The target is an acyl-CoA thioesterase from Roseobacteraceae: MDLPYHKPLTQQHLRGFGIEEPWPFGIGGRVMFSELDPLNHVNNRSYLAWFENVRIAYFADYGLDDTQGPNPRWVLRATSVDYRKELKLHTDYVVTARTTRLGRTSFTMDHAVWSAGGLATFATATIVAVAADGSGAEPLTEATRQVLIARDGAGTV

The starting design is a 65-residue minibinder: SRFRSKRKFKSPENEKRYEELADELERVFEEFTRKVFSGKGVSRKESNAFIRKMDELFEEARALP

The two are predicted to dock like this:
Amino acid sequence: MDLPYHKPLTQQHLRGFGIEEPWPFGIGGRVMFSELDPLNHVNNRSYLAWFENVRIAYFADYGLDDTQGPNPRWVLRATSVDYRKELKLHTDYVVTARTTRLGRTSFTMDHAVWSAGGLATFATATIVAVAADGSGAEPLTEATRQVLIARDGAGTV
Amino acid sequence: SRFRSKRKFKSPENEKRYEELADELERVFEEFTRKVFSGKGVSRKESNAFIRKMDELFEEARALP
Repeated sequence: MDLPYHKPLTQQHLRGFGIEEPWPFGIGGRVMFSELDPLNHVNNRSYLAWFENVRIAYFADYGLDDTQGPNPRWVLRATSVDYRKELKLHTDYVVTARTTRLGRTSFTMDHAVWSAGGLATFATATIVAVAADGSGAEPLTEATRQVLIARDGAGTV
Repeated sequence: SRFRSKRKFKSPENEKRYEELADELERVFEEFTRKVFSGKGVSRKESNAFIRKMDELFEEARALP
């Protein structure tokens, strides 16, 4: 089964790559030379770019980037990354995302990076809804809450 | 139901409409969730439609006096 790159994966692709529930969303890729540090390992900053890209694809797929609607700006406030296994040049990987908690103006996402050897990197991200006019954080709409609950099983406490 | 709350309404008619909206919210949510966990899942278009429908219903419910 060939891994699609840089596109939302089907559940079949996720399971075929060994990624189990409850992970609802992922994007495939292949390690590029420009992503390596001088020690021939994926540079720590490259993971952050992968996490940003998976969030962009996720927002599009979940309907949270609809430019015709009143969507806020989605701003990364905080992140933590646990680098467990190194990835080498030309390794296929999957980056996954799942919203786990809903706050008033924010939500918490889990990210993970997977290779054929299993989980390589785990991360969390706090995403804040910022008003389009820049006035500050604004409450998540109920519709936003409901899509995150329906698709990701996000908790509200 | 996940969409009902304790609210006071200015009339029985407004309360009845609120209950109808809460029932419709539940139906829309359940139908979408069923599609999410089906073998096909949901498309970007279906997620957009879900968000717009939920937003419409919540807005009407919130506006009831």

The site on the target has two parts. One runs from the helical Ala60, Asp61 and Tyr62 into a loop bearing Gly63 and the acidic Asp65 and Asp66. The other is a helix face from Glu142 to Arg151. The binder meets them with two helices and nearby loops.

All structures and binding changes here come from a model's predictions, not from measurements. Each mutant is compared with the reference, the best design so far. Edited residues belong to the binder, and the residues they touch belong to the target.

Problem. Val42, in a loop, rests against Arg151, and Phe58, on helix 2, against Glu142 and Gln146. Is p.Val42Ile/p.Phe58Tyr predicted to bind more or less avidly than the starting design?

Solution. Far less avidly, and the model cannot place the binder with confidence. Both edits add bulk, which snug contacts may not accommodate, but either could be responsible.

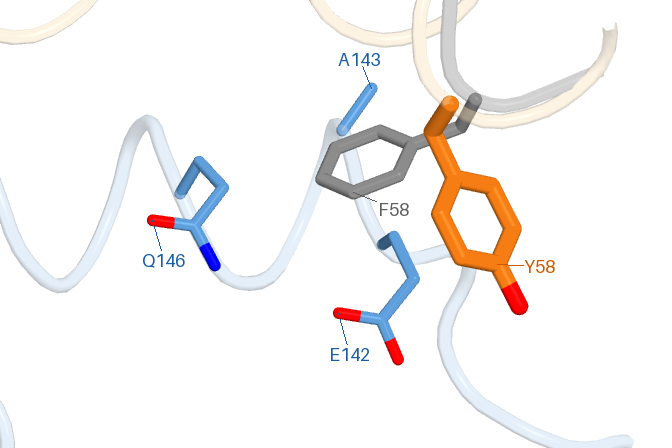
The edit p.Phe58Tyr on the reference pose near Glu142 and Gln146, with the old side chain gray, the new one orange and target residues blue. The close-ups each come from a single predicted structure, whose polar contacts are dashed; a bond that most other predictions lack is treated as absent in the text.

Problem. Phe3, in a loop, touches Gln146. Ser47, on helix 2, lies against Tyr62 and hydrogen-bonds to Arg151. Assume p.Phe3Met/p.Ser47Val is introduced. Is binding predicted to drop?

Solution. Yes, steeply, and no reliable pose emerges. Valine has no hydroxyl to offer Arg151, and methionine lacks the flat ring that met Gln146. Both losses may matter.

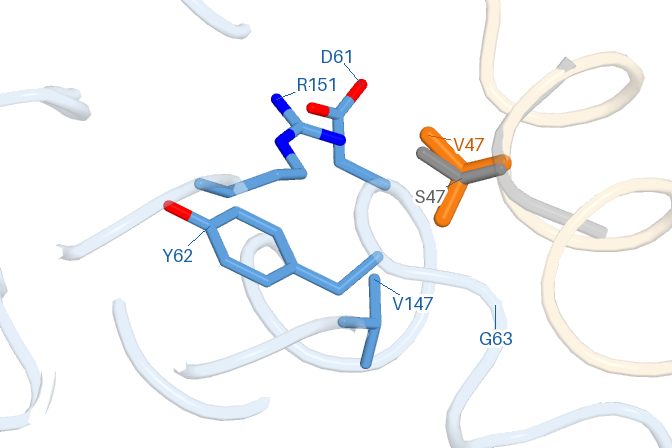
The edit p.Ser47Val on the reference pose, near the target's Tyr62 and Arg151.

Problem. Arg44, on helix 2, contacts Ala60 and Asp61, hydrogen-bonds to the Ala60 backbone and forms a salt bridge with Asp65. Phe58 lies on Glu142 and Gln146. Does p.Arg44Phe/p.Phe58Met improve predicted binding?

Solution. No, it is much worse, with the binder's placement uncertain. Phenylalanine can supply neither the hydrogen bond nor the charge that suits this acidic patch, though the edit at 58 may also contribute.

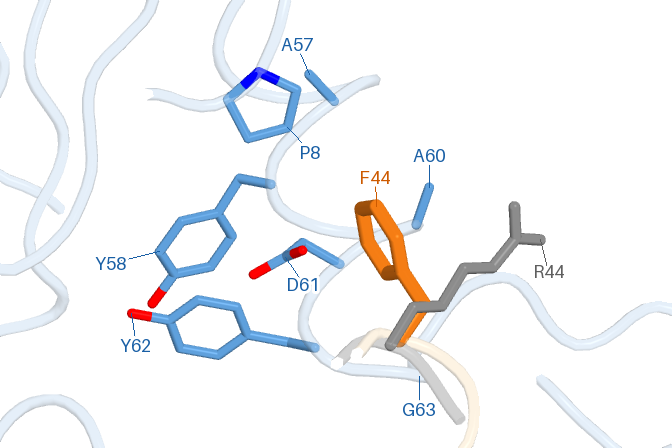
The edit p.Arg44Phe on the reference pose, near the target's Ala60, Asp61 and Tyr62.

Problem. Val36, on helix 1, touches Arg151, and Ile51, on helix 2, sits against Gly63 and Val147. Would the model have the binder do better or worse after p.Val36Ala/p.Ile51Leu?

Solution. Far worse, without a trustworthy pose. Ile51 spans both parts of the site, so leucine's different branching may spoil a close fit. This pair alone cannot separate that from the trimming of Val36.

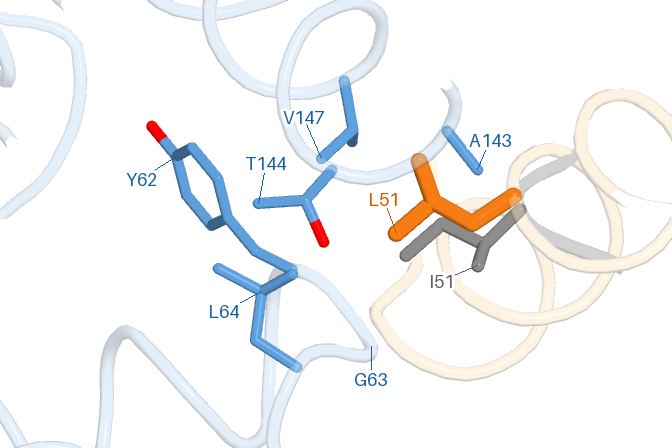
The edit p.Ile51Leu on the reference pose, near the target's Gly63 and Val147.

Problem. Phe29, on helix 1, covers Gln146, Ile149 and Ala150, while Arg52, on helix 2, forms a salt bridge with Asp66. Would p.Phe29Gln/p.Arg52Tyr be a stronger or weaker candidate?

Solution. Much weaker, the prediction suggests, and the docking is unresolved. A polar amide probably suits Ile149 and Ala150 poorly, and tyrosine cannot balance the charge of Asp66.

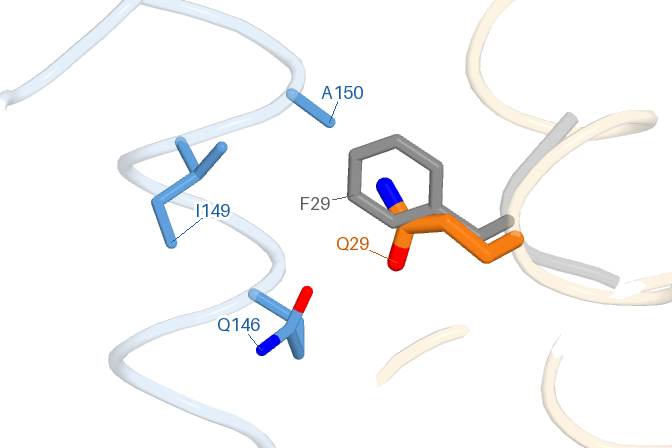
The edit p.Phe29Gln, with the target's Gln146, Ile149 and Ala150.

Problem. Phe37, on helix 1, only grazes Ala150, whereas Ser47 engages Tyr62 and Arg151. Should we expect p.Phe37Tyr/p.Ser47Met to bind more or less avidly than the reference?

Solution. Much less avidly, with no dependable model of the complex. Methionine is long and cannot reproduce serine's hydrogen bond, which makes it the likelier cause, although tyrosine is not cleared.

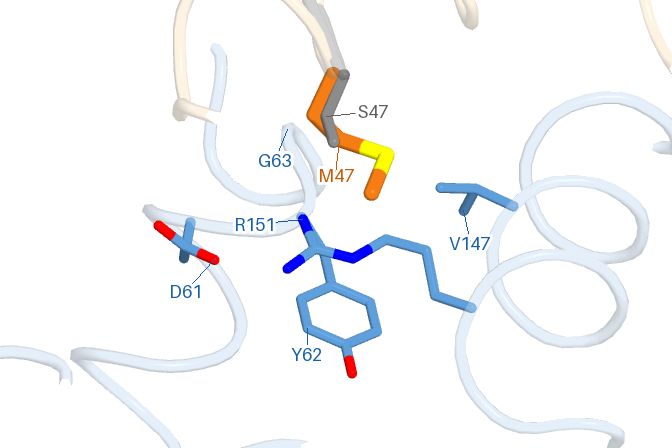
The edit p.Ser47Met on the reference pose, near the target's Tyr62 and Arg151.

Problem. Thr33, on helix 1, brushes Ala150, and Phe50, on helix 2, presses on Gln146 and Val147. Suppose we make p.Thr33Ile/p.Phe50Leu. Does predicted binding fall?

Solution. Yes, sharply, and the binder finds no convincing position. Leucine may cover less of the target helix than the ring does, or isoleucine may crowd Ala150.

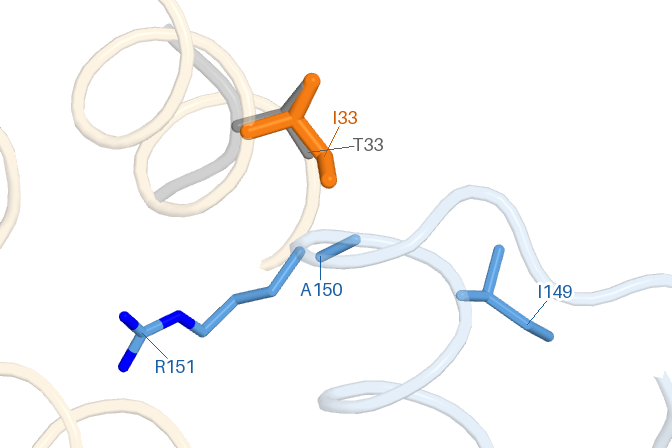
The edit p.Thr33Ile on the reference pose, near the target's Ile149, Ala150 and Arg151.

Problem. Phe29 and Phe58 both touch Gln146, the former also reaching Ile149 and Ala150, the latter Glu142. Does p.Phe29Tyr/p.Phe58Asp help binding in the model?

Solution. No, it hurts greatly, leaving the pose in doubt. Aspartate removes a ring and would put a negative charge near Glu142. Tyrosine, like glutamine before it, may be too polar for position 29.

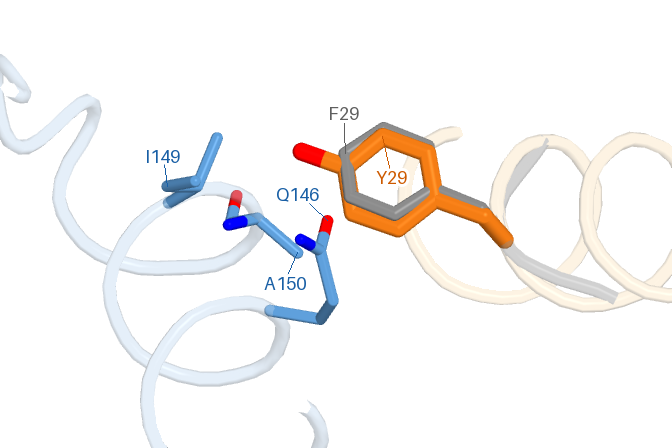
The edit p.Phe29Tyr on the reference pose, near the target's Gln146, Ile149 and Ala150.

Problem. Phe3 also leans on Gln146, as Phe58 does alongside its contact with Glu142. Is predicted binding better or worse after p.Phe3Met/p.Phe58Tyr?

Solution. Far worse, again with no settled pose. Both edits have appeared with other partners, but never alone. A plausible reading is that the surface around Gln146 prefers plain phenyl rings.

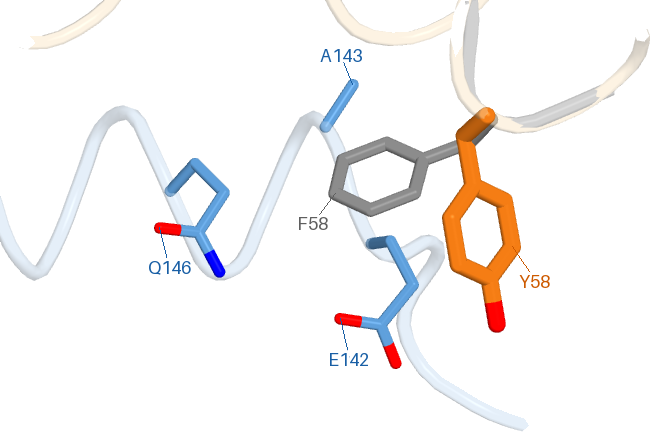
The edit p.Phe58Tyr on the reference pose, near the target's Glu142, Ala143 and Gln146.

Problem. Ser47 meets Tyr62 and Arg151, and Asp55, further along helix 2, scarcely reaches Ala143. Is p.Ser47Ala/p.Asp55Ser expected to be a stronger or weaker candidate?

Solution. Considerably weaker, and its placement is unreliable. Alanine should fit wherever serine does, so suspicion falls on the missing hydroxyl, provided the edit at 55 is harmless.

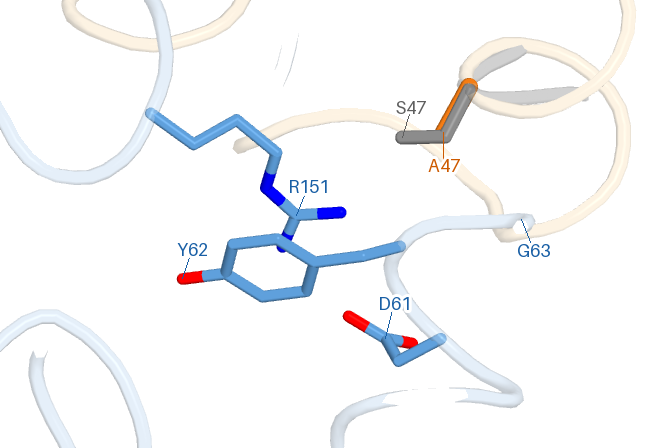
The edit p.Ser47Ala on the reference pose, near the target's Tyr62 and Arg151.

Problem. Val36 rests on Arg151, the residue to which Ser47 hydrogen-bonds from beside Tyr62. Is p.Val36Met/p.Ser47Asp predicted to bind more or less avidly?

Solution. Far less avidly, with no credible docking. Aspartate could in principle pair with Arg151, but it is larger than serine and would bring its charge near the target's Asp61. Methionine may add crowding of its own.

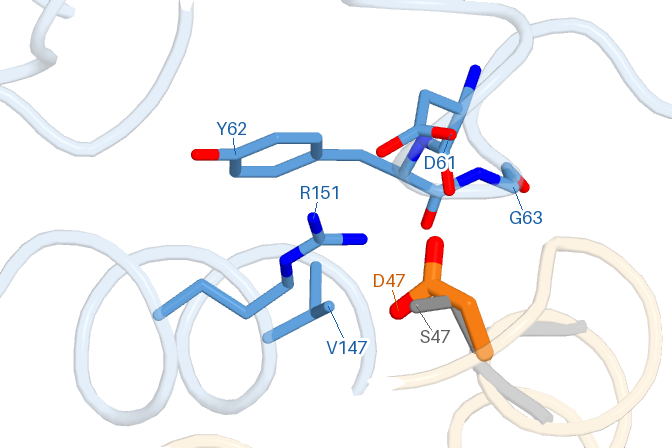
The edit p.Ser47Asp on the reference pose, near the target's Asp61, Tyr62 and Arg151.

Problem. Arg4, in a loop, has no lasting contact with the target, and Asn48, on helix 2, just skims Gly63. Assume p.Arg4Lys/p.Asn48Arg is introduced. Is binding predicted to drop?

Solution. No, it is predicted to rise, and this mutant becomes the reference. Arg48 hydrogen-bonds to the target's Thr67, while Lys4 stays out of contact. Longer reach toward the target loop is a plausible explanation, though the edits are not tested separately.

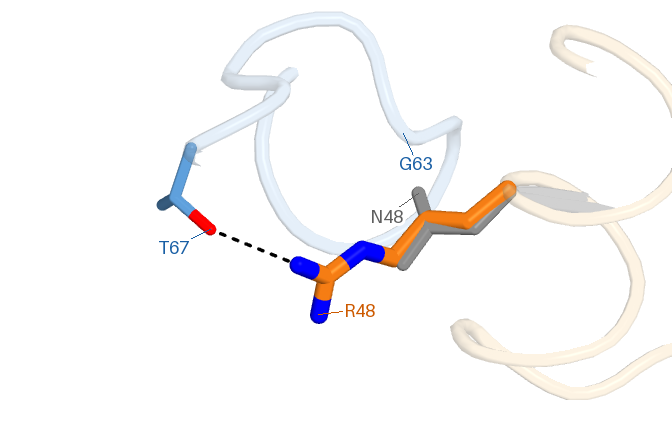
The edit p.Asn48Arg, with the target's Gly63 and Thr67.

Problem. On helix 1, Val36 lies against Arg151 and Phe37 makes only glancing contact with Ala150. Does p.Val36Ala/p.Phe37Arg improve predicted binding?

Solution. Yes, binding goes up, and both edits join the reference. Ala36 still touches Arg151, Arg37 hydrogen-bonds to the backbone of Ile149 and Ala150, and the binder's Thr33 now settles against Ala150. Arginine probably suits the free carbonyls at the end of this target helix. Since Ala36 is tolerated here, p.Ile51Leu looks the likelier cause of the earlier loss, although the background differs.

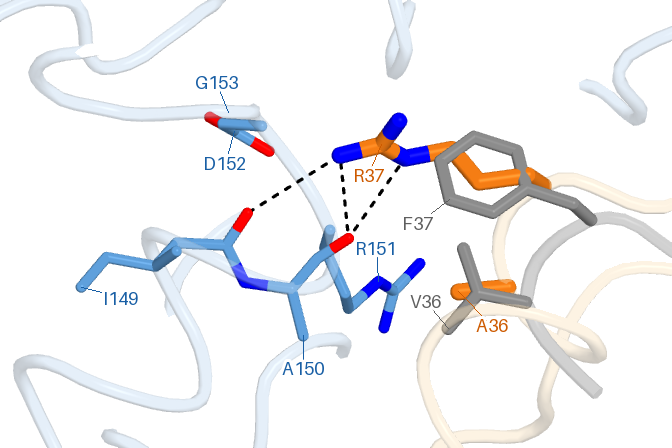
The edits p.Val36Ala/p.Phe37Arg, with the target's Ile149, Ala150 and Arg151.

Problem. In the current reference, Arg48 forms a salt bridge with Asp65, and Glu59, also on helix 2, makes no steady contact. Is predicted binding better or worse after p.Arg48Ile/p.Glu59Lys?

Solution. Better, and both edits are kept. Ile48 lies against Gly63 and Asp66, so this position may reward reaching the loop more than carrying a charge. Lys59 remains out of contact, so contacts cannot explain any part it plays, though it does make the binder more positive opposite an acidic site.

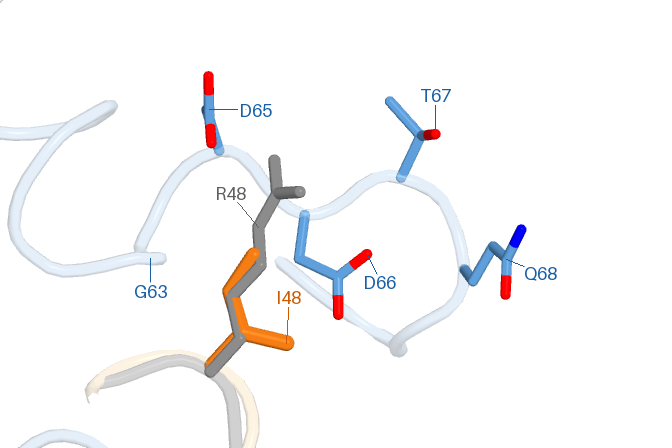
The edit p.Arg48Ile, with the target's Gly63, Asp65 and Asp66.

Problem. Phe3 still touches Gln146, and Phe58 both Glu142 and Gln146. Would p.Phe3Val/p.Phe58Met be a stronger or weaker candidate in the model?

Solution. Much weaker, so the reference stands. Val3 has no steady contact, Met58 keeps Glu142 but loses Gln146, and the binder's Met54 leaves Ala143. The rings seem to hold this end of the interface together, though their separate shares are unknown.

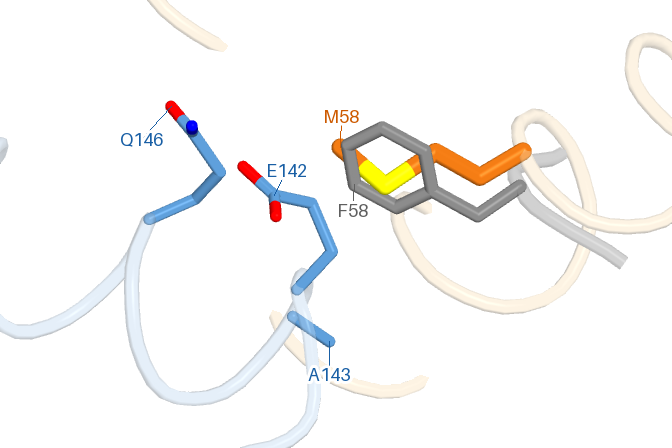
The edit p.Phe58Met, with the target's Glu142, Ala143 and Gln146.

Problem. Val42 lies on Arg151, and Ser47 hydrogen-bonds to it while touching Tyr62. Is p.Val42Glu/p.Ser47Lys predicted to bind more or less avidly than the reference?

Solution. Far less avidly, and the model offers no secure pose. Lysine would put a long, positive side chain beside Arg151, where serine's small hydroxyl seems to belong. Any attraction from Glu42 does not rescue the pair.

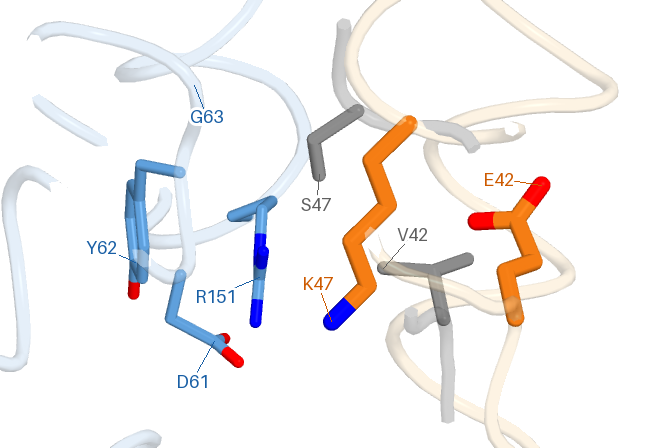
The edits p.Val42Glu/p.Ser47Lys on the reference pose, near the target's Asp61, Tyr62 and Arg151.

The best design overall is p.Arg4Lys/p.Val36Ala/p.Phe37Arg/p.Asn48Ile/p.Glu59Lys. It is predicted to bind far better than the start, with a confidently modelled interface.

Its sequence is: SRFKSKRKFKSPENEKRYEELADELERVFEEFTRKARSGKGVSRKESIAFIRKMDELFKEARALP

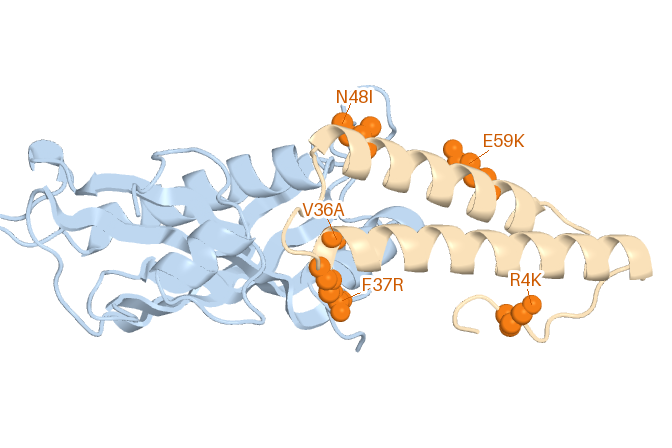
The final complex, with the target pale blue, the binder pale orange and side chains that differ from the start as orange spheres.

What, then, does this target want? Because every edit comes paired, the preferences at single positions are inferences. Along the target helix from Glu142 to Arg151, the predictions favor broad nonpolar cover from the binder's Phe3, Phe29, Phe50 and Phe58, supported by Phe32 and Met54, which are never edited. Around the target's Arg151 they favor compact side chains, namely Ala36, Val42 and the hydrogen-bonding Ser47. Every mutant that replaces this serine is predicted to bind far worse.

Opposite the target's acidic loop, the predictions favor Arg44 and Arg52 for salt bridges to Asp65 and Asp66, with Ile48 and Ile51 against Gly63. At binder position 37 they favor an arginine that reaches the backbone at the end of the target helix.

The modelled gains all include an edit at a position that starts out only grazing the target, 37 or 48. The predictions argue against replacing the rings around Gln146, removing the charges that pair with the target's aspartates, or disturbing Ser47 and Ile51, even with edits that look conservative.